Minibinder mutations against isonitrile hydratase

The target was isonitrile hydratase, an enzyme that adds water to isonitriles. The site considered here was a largely polar surface made up of helices, loops and a small part of a strand.

Target sequence: MRRLGIYVFDGVEVIDFTAPLGVFAVARRLDPELDAFLLGDTLTPVKTTGNMLVIPRYDLDDRPDMDAFLVPGGIGTRAEMHNGRLLAFIRSLPQETLLVSVCTGSWIYGKAGLLDGIAATGRKHGDPSEKIVPIDRLAQIAPSCSIDRHRIVDAGRVITAGGISSGLETGLYLLLRFGYDEEFVDTVAYTMEYDRQWALLKGDRMVVTPSGSGGASR

Starting design, a 92-residue minibinder: FFEFAEKLFEKGVALRNERKRPAPKLQRAQAANDGRAPAYKARVGELTDEIRAARRTFQQLRRDTASIDDAQFSPGLDNLQNFFEATERDMN

Structure prediction before any mutation:
Amino acid sequence: MRRLGIYVFDGVEVIDFTAPLGVFAVARRLDPELDAFLLGDTLTPVKTTGNMLVIPRYDLDDRPDMDAFLVPGGIGTRAEMHNGRLLAFIRSLPQETLLVSVCTGSWIYGKAGLLDGIAATGRKHGDPSEKIVPIDRLAQIAPSCSIDRHRIVDAGRVITAGGISSGLETGLYLLLRFGYDEEFVDTVAYTMEYDRQWALLKGDRMVVTPSGSGGASR
Amino acid sequence: FFEFAEKLFEKGVALRNERKRPAPKLQRAQAANDGRAPAYKARVGELTDEIRAARRTFQQLRRDTASIDDAQFSPGLDNLQNFFEATERDMN
């Protein structure tokens, strides 16, 4: 069983978490060994930016093992990055668990000290009222991070992605990291009617090898 | 100062999240006439009081720093203000 845990919190951006969840739901129709589930700090319903109420299936204390943990963004990351219990949980995850973010979710990894000395990205275009765009704020939160502007940055254990709609590419990219070949992932993208965009955006990735060399996009 | 505001933010988030544990238990215990309802009510009340005390500390901080014109400082205080406002709405 290959498992993706997706964290949800008050003020989470709807597409940030539903897009990778949706990708895995489609992929599971092709391989039932795939699973994705929602985690919360508690099992109390969370209110999204879209006023949707979501009940997490698991909490941080009682949940399945995960092959990847995904932190989405949203207006709520501004408070959630100060959740000491979440930060301790992330630091306690086994080294083999992939750490994945969408949008401003990379701020939470930065606050946890997990972006030091690696390449990372995040949401690049802020809301019109924001004085500091989110990717510049990431540089302030994690000053030892190498900011990269590709849509997905794979630094090995830590995979960071851009804003909101990047959740779709993140879900598809995670299937590659889970060991599926490109034909399988292309089939998932085709089934989702996202095949044109997936093909077009394959060049907008940075992959770093385990020896610290910068990689070409895949 | 940024360090004090960050620790206040962390404390506020911890208190809000801790309050989310007993509040549903209180509602269920009251509906069931459960003898544990007074203990849950006391715990929710304690956490509510602590959250409101943290908000008063924040309000004092904001008054004490009102003359500071710092583009990085103001967004951090705005985020903390928004947090306390949202938390107060949820507690009512």
């Amino acid at each position: 069983m290959r498992r993706l845990g997706i964290y949800v919190f008050d003020g989470v951006e709807v597409i940030d978490f539903t897009a990778p969840l949706g990708v895995f739901a489609v992929a599971r129709r092709l391989d039932p060994e795939l699973d994705a589930f929602l985690l919360g700090d508690t099992l109390t319903p969370v209110k999204t930016t879209g006023n949707m109420l979501v009940i997490p299936r698991y909490d941080l204390d009682d949940r399945p093992d995960m092959d990847a943990f995904l932190v989405p963004g949203g207006i709520g990351t501004r408070a959630e990055m100060h959740n000491g219990r979440l930060l301790a949980f992330i630091r306690s995850l086994p080294q083999e668990t992939l750490l994945v973010s969408v949008c401003t979710g990379s701020w939470i990894y930065g606050k946890a000290g997990l972006l030091d000395g690696i390449a990372a990205t995040g949401r690049k275009h802020g809301d019109p009222s924001e004085k500091i765009v989110p990717i510049d704020r990431l540089a302030q939160i994690a000053p030892s991070c190498s900011i990269d502007r590709h849509r997905i940055v794979d630094a090995g254990r830590v995979i960071t992605a851009g804003g909101i709609s990047s959740g779709l590419e993140t879900g598809l990219y995670l299937l590659l990291r889970f060991g599926y070949d490109e034909e399988f992932v292309d089939t998932v993208a085709y089934t989702m009617e996202y095949d044109r965009q997936w093909a077009l955006l394959k060049g907008d990735r940075m992959v770093v090898t385990p020896s610290g060399s910068g990689g070409a996009s895949r | 100062f940024f360090e004090f505001a960050e620790k206040l933010f962390e404390k506020g988030v911890a208190l809000r999240n801790e309050r989310k544990r007993p509040a549903p238990k209180l509602q269920r215990a009251q509906a069931a006439n459960d003898g544990r309802a007074p203990a849950y009510k006391a715990r929710v009340g304690e956490l509510t009081d602590e959250i409101r005390a943290a908000r008063r500390t924040f309000q004092q901080l904001r008054r004490d720093t009102a003359s500071i014109d710092d583009a990085q400082f103001s967004p951090g205080l705005d985020n903390l203000q928004n947090f306390f406002e949202a938390t107060e709405r949820d507690m009512n």

All structures and outcomes below were computed with a structure prediction model rather than measured, so real binding may differ. Each step mutated the current lead, meaning the best design up to that point, and was compared with it.

1. The binder mutations F9V and E10R were computed together against the starting design, and the predicted outcome was negative for binding. In helix 1, aromatic Phe9 became a small branched valine, which suits a helix less well, and the negative charge of Glu10 was reversed. Neither design could be placed reliably on the target, so no contact explained the decline, and the effects of the two mutations could not be separated. Both were dropped.

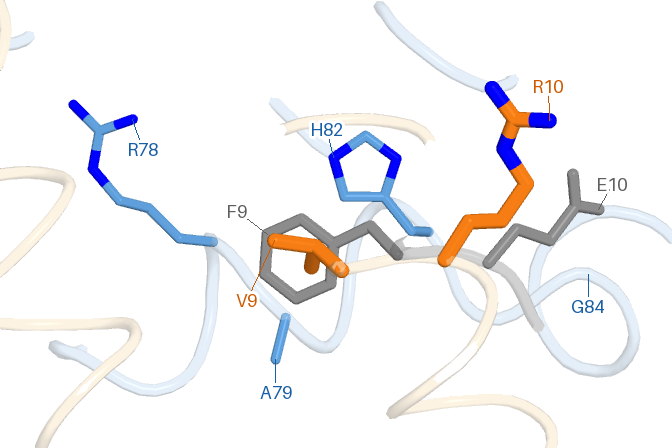
Close-up of F9V and E10R with target Arg78, Ala79, His82 and Gly84, showing old side chains in gray, new ones in orange and target residues in blue. Only one of the repeated predictions is pictured each time, with dashes for its possible hydrogen bonds; the text counts only contacts that most of the models share.

2. For the variant with E6F and F9Y, the predicted affinity declined. Binder helix 1 lost an acid and gained an aromatic ring at position 6, while the ring at position 9 gained a hydroxyl. The binder's placement was uncertain before and after, which left the cause open. The starting design remained the current lead.

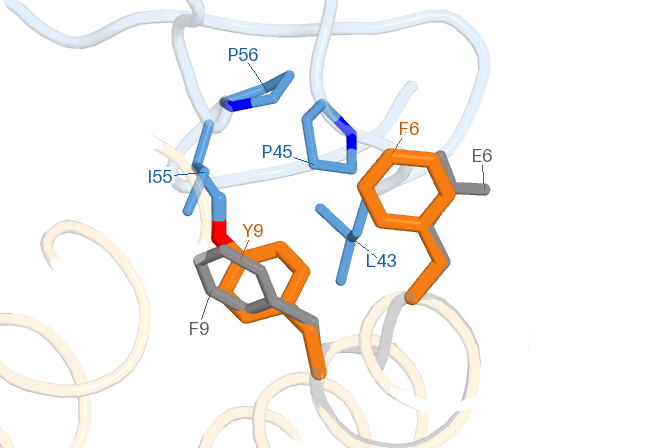
E6F and F9Y, with the old binder laid onto the new pose, shown with target Leu43, Pro45, Ile55 and Pro56.

3. F9Y on its own appeared to impair predicted binding to the target. This step isolated one half of the previous pair and showed that the added hydroxyl was unfavorable even without E6F. Binder position 9 may have preferred a wholly nonpolar ring, although there was no dependable pose in which to check that. Phe9 was kept.

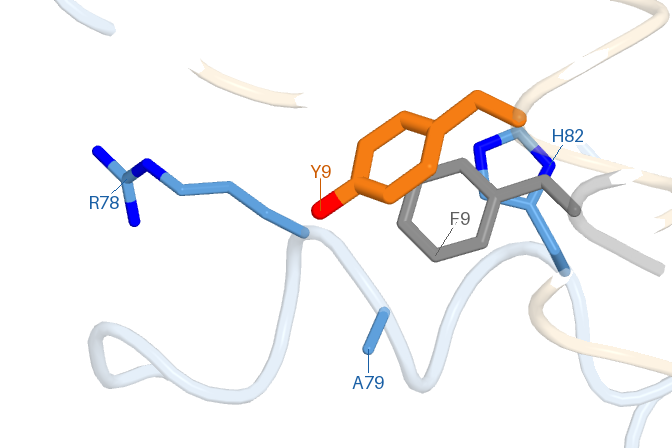
F9Y with target Arg78, Ala79 and His82.

4. Grafting N17L and N79Q onto the current lead loosened its predicted grip on the target. Binder Asn17 in helix 1 traded a polar amide for a hydrophobic side chain, and Asn79 in helix 3 kept its amide but grew by one carbon. The pose stayed unresolved, and the loss could have come from either mutation or both. Neither was carried forward.

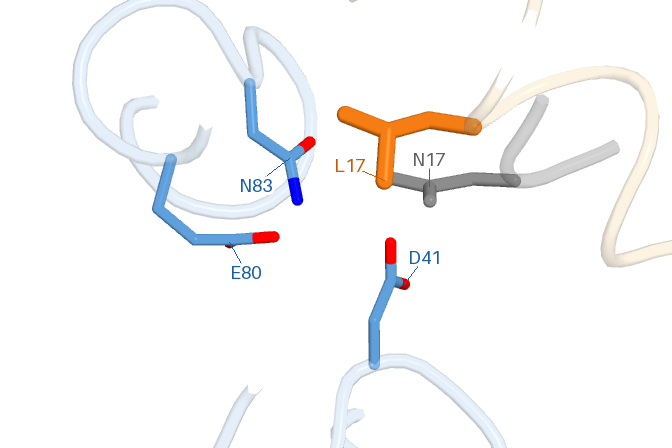
N17L with target Asp41, Glu80 and Asn83.

5. F9E was computed against the current lead and came out negative for predicted binding. It replaced a large hydrophobic ring in binder helix 1 with a charged carboxylate, again without a trustworthy pose. Variants with valine, tyrosine and glutamate at position 9 had now all fallen behind, which suggested a preference for a bulky nonpolar side chain, though valine had only been tried alongside another mutation. Phe9 stayed.

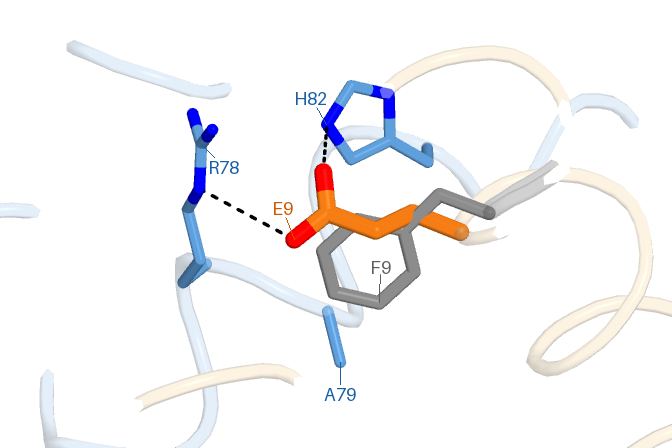
F9E with target Arg78, Ala79 and His82.

6. For the R16V variant, the modelled affinity declined. Binder Arg16 was a long, positively charged residue in helix 1, and valine offered neither its reach nor its charge. A less stable helix was another possible cause, but the modelled complex was too uncertain to distinguish these explanations. The mutation was discarded.

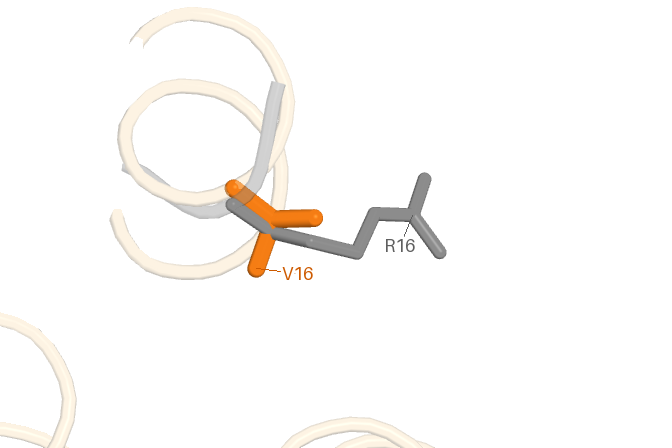
R16V, with the old binder laid onto the new pose and no target residue close enough to be drawn.

7. R21Y appeared, in the prediction, to impair binding. It removed a different positive charge from binder helix 1, exchanging flexible Arg21 for a stiffer, neutral aromatic side chain. The charge may have mattered, but neither design had a settled position on the target from which to read contacts. The starting design was still the current lead.

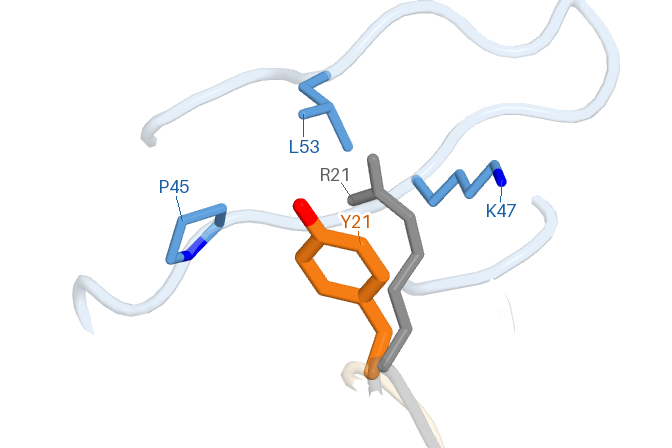
R21Y, with the old binder laid onto the new pose, shown with target Pro45, Lys47 and Leu53.

8. Grafting N79D onto the current lead greatly improved its predicted grip on the target. With Asn79 in helix 3, the binder had lacked a reliable pose. With Asp79 it had one, in which the new side chain formed a salt bridge with target Arg137 and rested against target Arg78. Asparagine and aspartate are almost the same size, so the gain most likely came from placing a negative charge beside two arginines. That reading also fitted step 4, where a variant with neutral glutamine here had brought no benefit. The N79D variant became the current lead.

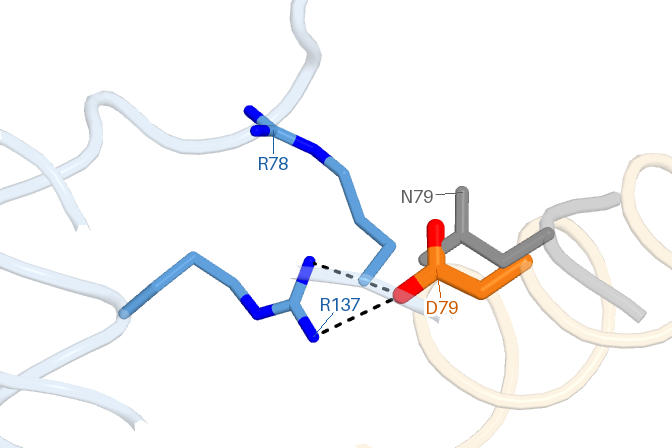
N79D with target Arg78 and Arg137.

9. Computed against the current lead, P24L was positive for predicted binding. Binder Pro24 in helix 1 had made no consistent contact with the target, whereas Leu24 grazed target Thr44 and Pro45. Such light contact may have been only part of the reason. Proline lacks the backbone amide hydrogen used in helical hydrogen bonds, so leucine may also have steadied this stretch of helix. P24L was carried forward with N79D.

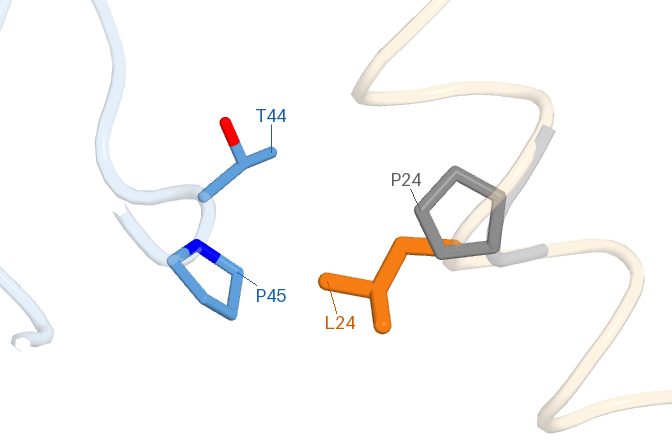
P24L with target Thr44 and Pro45.

10. For the D79E variant, the predicted affinity held roughly steady. Like aspartate, binder Glu79 lay against target Arg78 and formed a salt bridge with target Arg137. Elsewhere, binder Glu6 lost its hydrogen bond to target His82, and binder Lys20 no longer packed against target Thr44, with little net effect. Position 79 therefore seemed to depend more on negative charge than on exact length. The current lead kept Asp79.

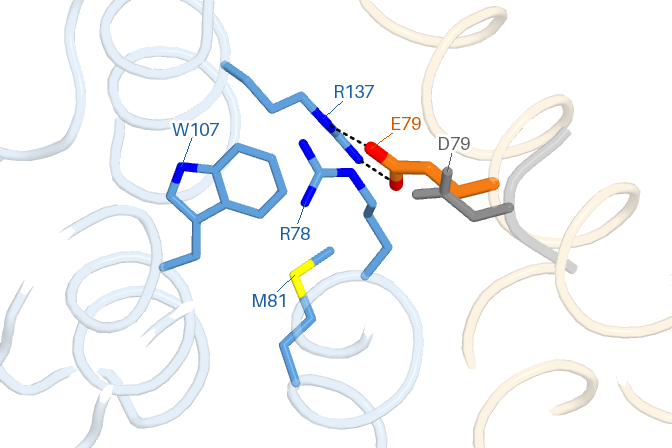
D79E with target Arg78, Met81, Trp107 and Arg137.

11. K20N appeared to impair predicted binding severely. Binder Lys20 in helix 1 had formed a salt bridge with target Asp10 and leaned on target Thr44, both loop residues. The shorter, neutral Asn20 kept the Thr44 contact but lost the salt bridge, and the bridge between binder Arg16 and target Glu80 disappeared as well. The large drop probably reflected the loss of this charge pairing along the helix, for which packing alone could not compensate. Lys20 was retained.

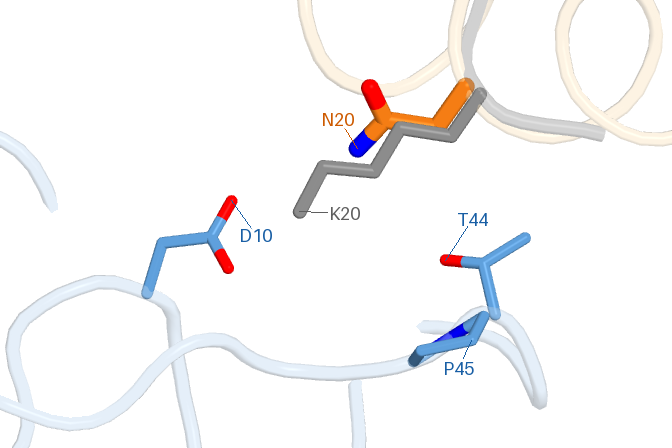
K20N with target Asp10, Thr44 and Pro45.

12. Grafting F1D onto the current lead left its predicted grip essentially unchanged. Binder residue 1 sat in the loop at the N-terminus and made no lasting contact with the target as either phenylalanine or aspartate. Binder Glu10 shifted its packing from target His82 to target Gly84. Even this drastic change in chemistry was tolerated, presumably because the position lay outside the interface. The mutation was not kept.

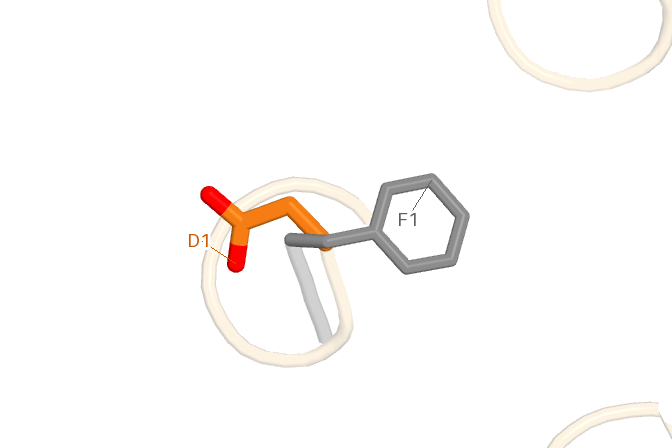
F1D, with no target residue close enough to be drawn.

13. K20R was computed against the current lead, and the predicted outcome was negative for binding. Binder Arg20 preserved both the salt bridge with target Asp10 and the packing against target Thr44, so the contacts did not explain the decline. The broad guanidinium group may have fitted between these loops less well than lysine's compact amine. Taken with K20N, this suggested that both charge and shape mattered at position 20, and lysine stayed.

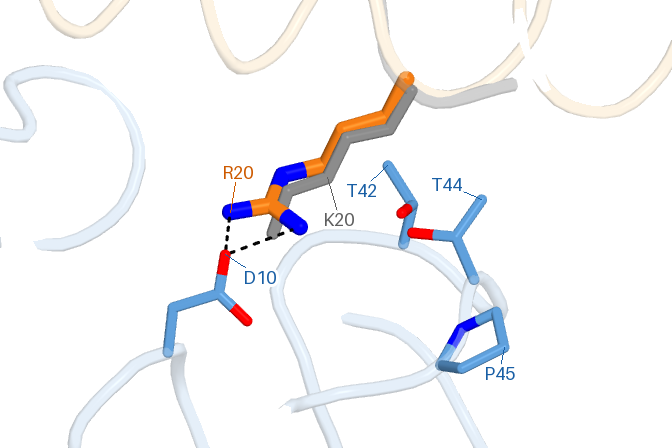
K20R with target Asp10, Thr42, Thr44 and Pro45.

14. For the G76L variant, the predicted affinity improved. Binder Gly76 in helix 3 had no stable contact with the target, while Leu76 just reached target His82 and Arg137. The other changes looked unfavorable: binder Glu6 lost its hydrogen bond to target His82, binder Glu10 stopped packing against that histidine, and binder Asp90 came close to the like-charged target Asp10. The contacts thus accounted poorly for the gain. Replacing flexible glycine with helix-favoring leucine may have firmed up the turn next to binder Asp79. G76L joined the current lead.

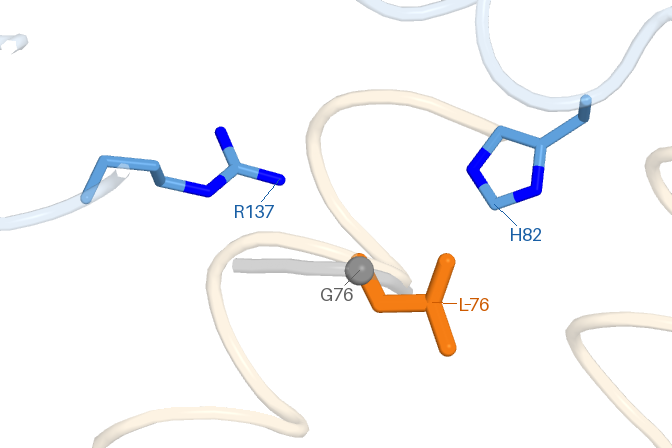
G76L with target His82 and Arg137.

15. P22V and P75M together appeared to improve predicted binding to the target. In binder helix 3, Pro75 had only brushed target Ile132 and Arg137, whereas Met75 packed against Ile132, a good match between hydrophobic side chains. Position 22 in helix 1 made no regular target contact as proline or valine. Nearby, however, binder Asn17 gained packing against target Asp41, and binder Arg21 gained a salt bridge with Asp41 and packing against target Thr42. Removing the prolines may have let both helices sit better, but neither mutation was tried alone, so the credit could not be divided. Both were kept.

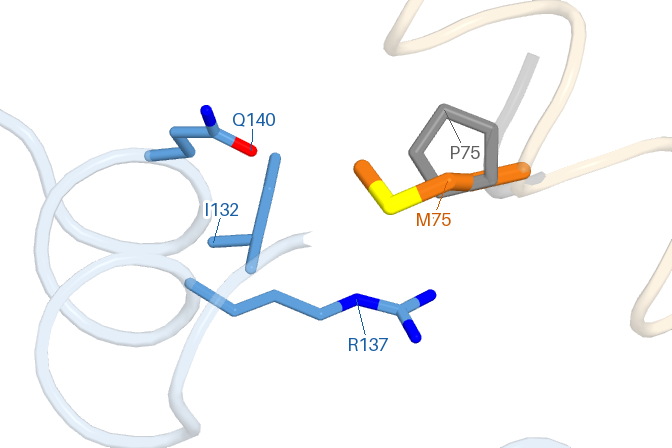
P75M with target Ile132, Arg137 and Gln140.

The best design overall was the lead after step 15, carrying P22V, P24L, P75M, G76L and N79D. It was predicted to bind far better than the starting design, and its interface was modelled with confidence.

Final sequence: FFEFAEKLFEKGVALRNERKRVALKLQRAQAANDGRAPAYKARVGELTDEIRAARRTFQQLRRDTASIDDAQFSMLLDDLQNFFEATERDMN

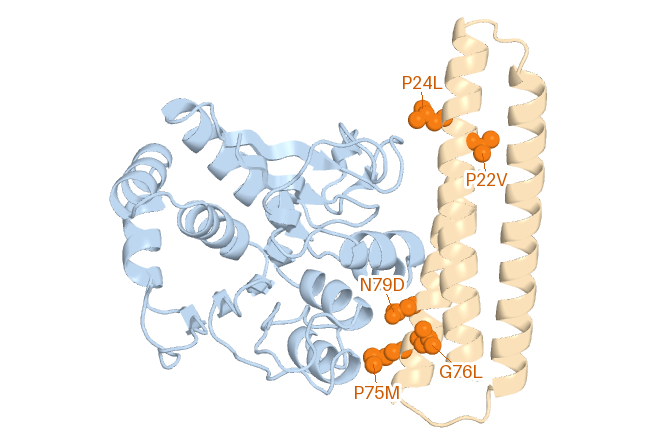
The whole final complex, with the target in pale blue, the binder in pale orange and the side chains that differ from the start as orange spheres.

For this target, the predictions favored a binder that presented complementary charges from helices 1 and 3. The clearest preferences were an acid at binder position 79, either aspartate or glutamate, beside target Arg78 and Arg137, and a lysine at position 20 facing target Asp10. In the final model, binder Arg16 and Arg21 also paired with target Glu80 and Asp41, and binder Glu6 and Asp90 with target Lys111 and Lys47, respectively. Binder Asn17 added a hydrogen bond to target Asp41.

Around those charges, the predictions favored nonpolar side chains: binder Phe9 against target Ala79 and His82, Leu24 against target Leu43 and Thr44, and Met75, tried only with P22V, against target Ile132. They also favored the variants that replaced helical proline or glycine, as at binder position 76, even where little direct contact was added. The choices they disfavored were a neutral amide at binder position 79, asparagine or even arginine at 20, a more polar side chain at 9, and the uncharged replacements tried for Arg16 and Arg21.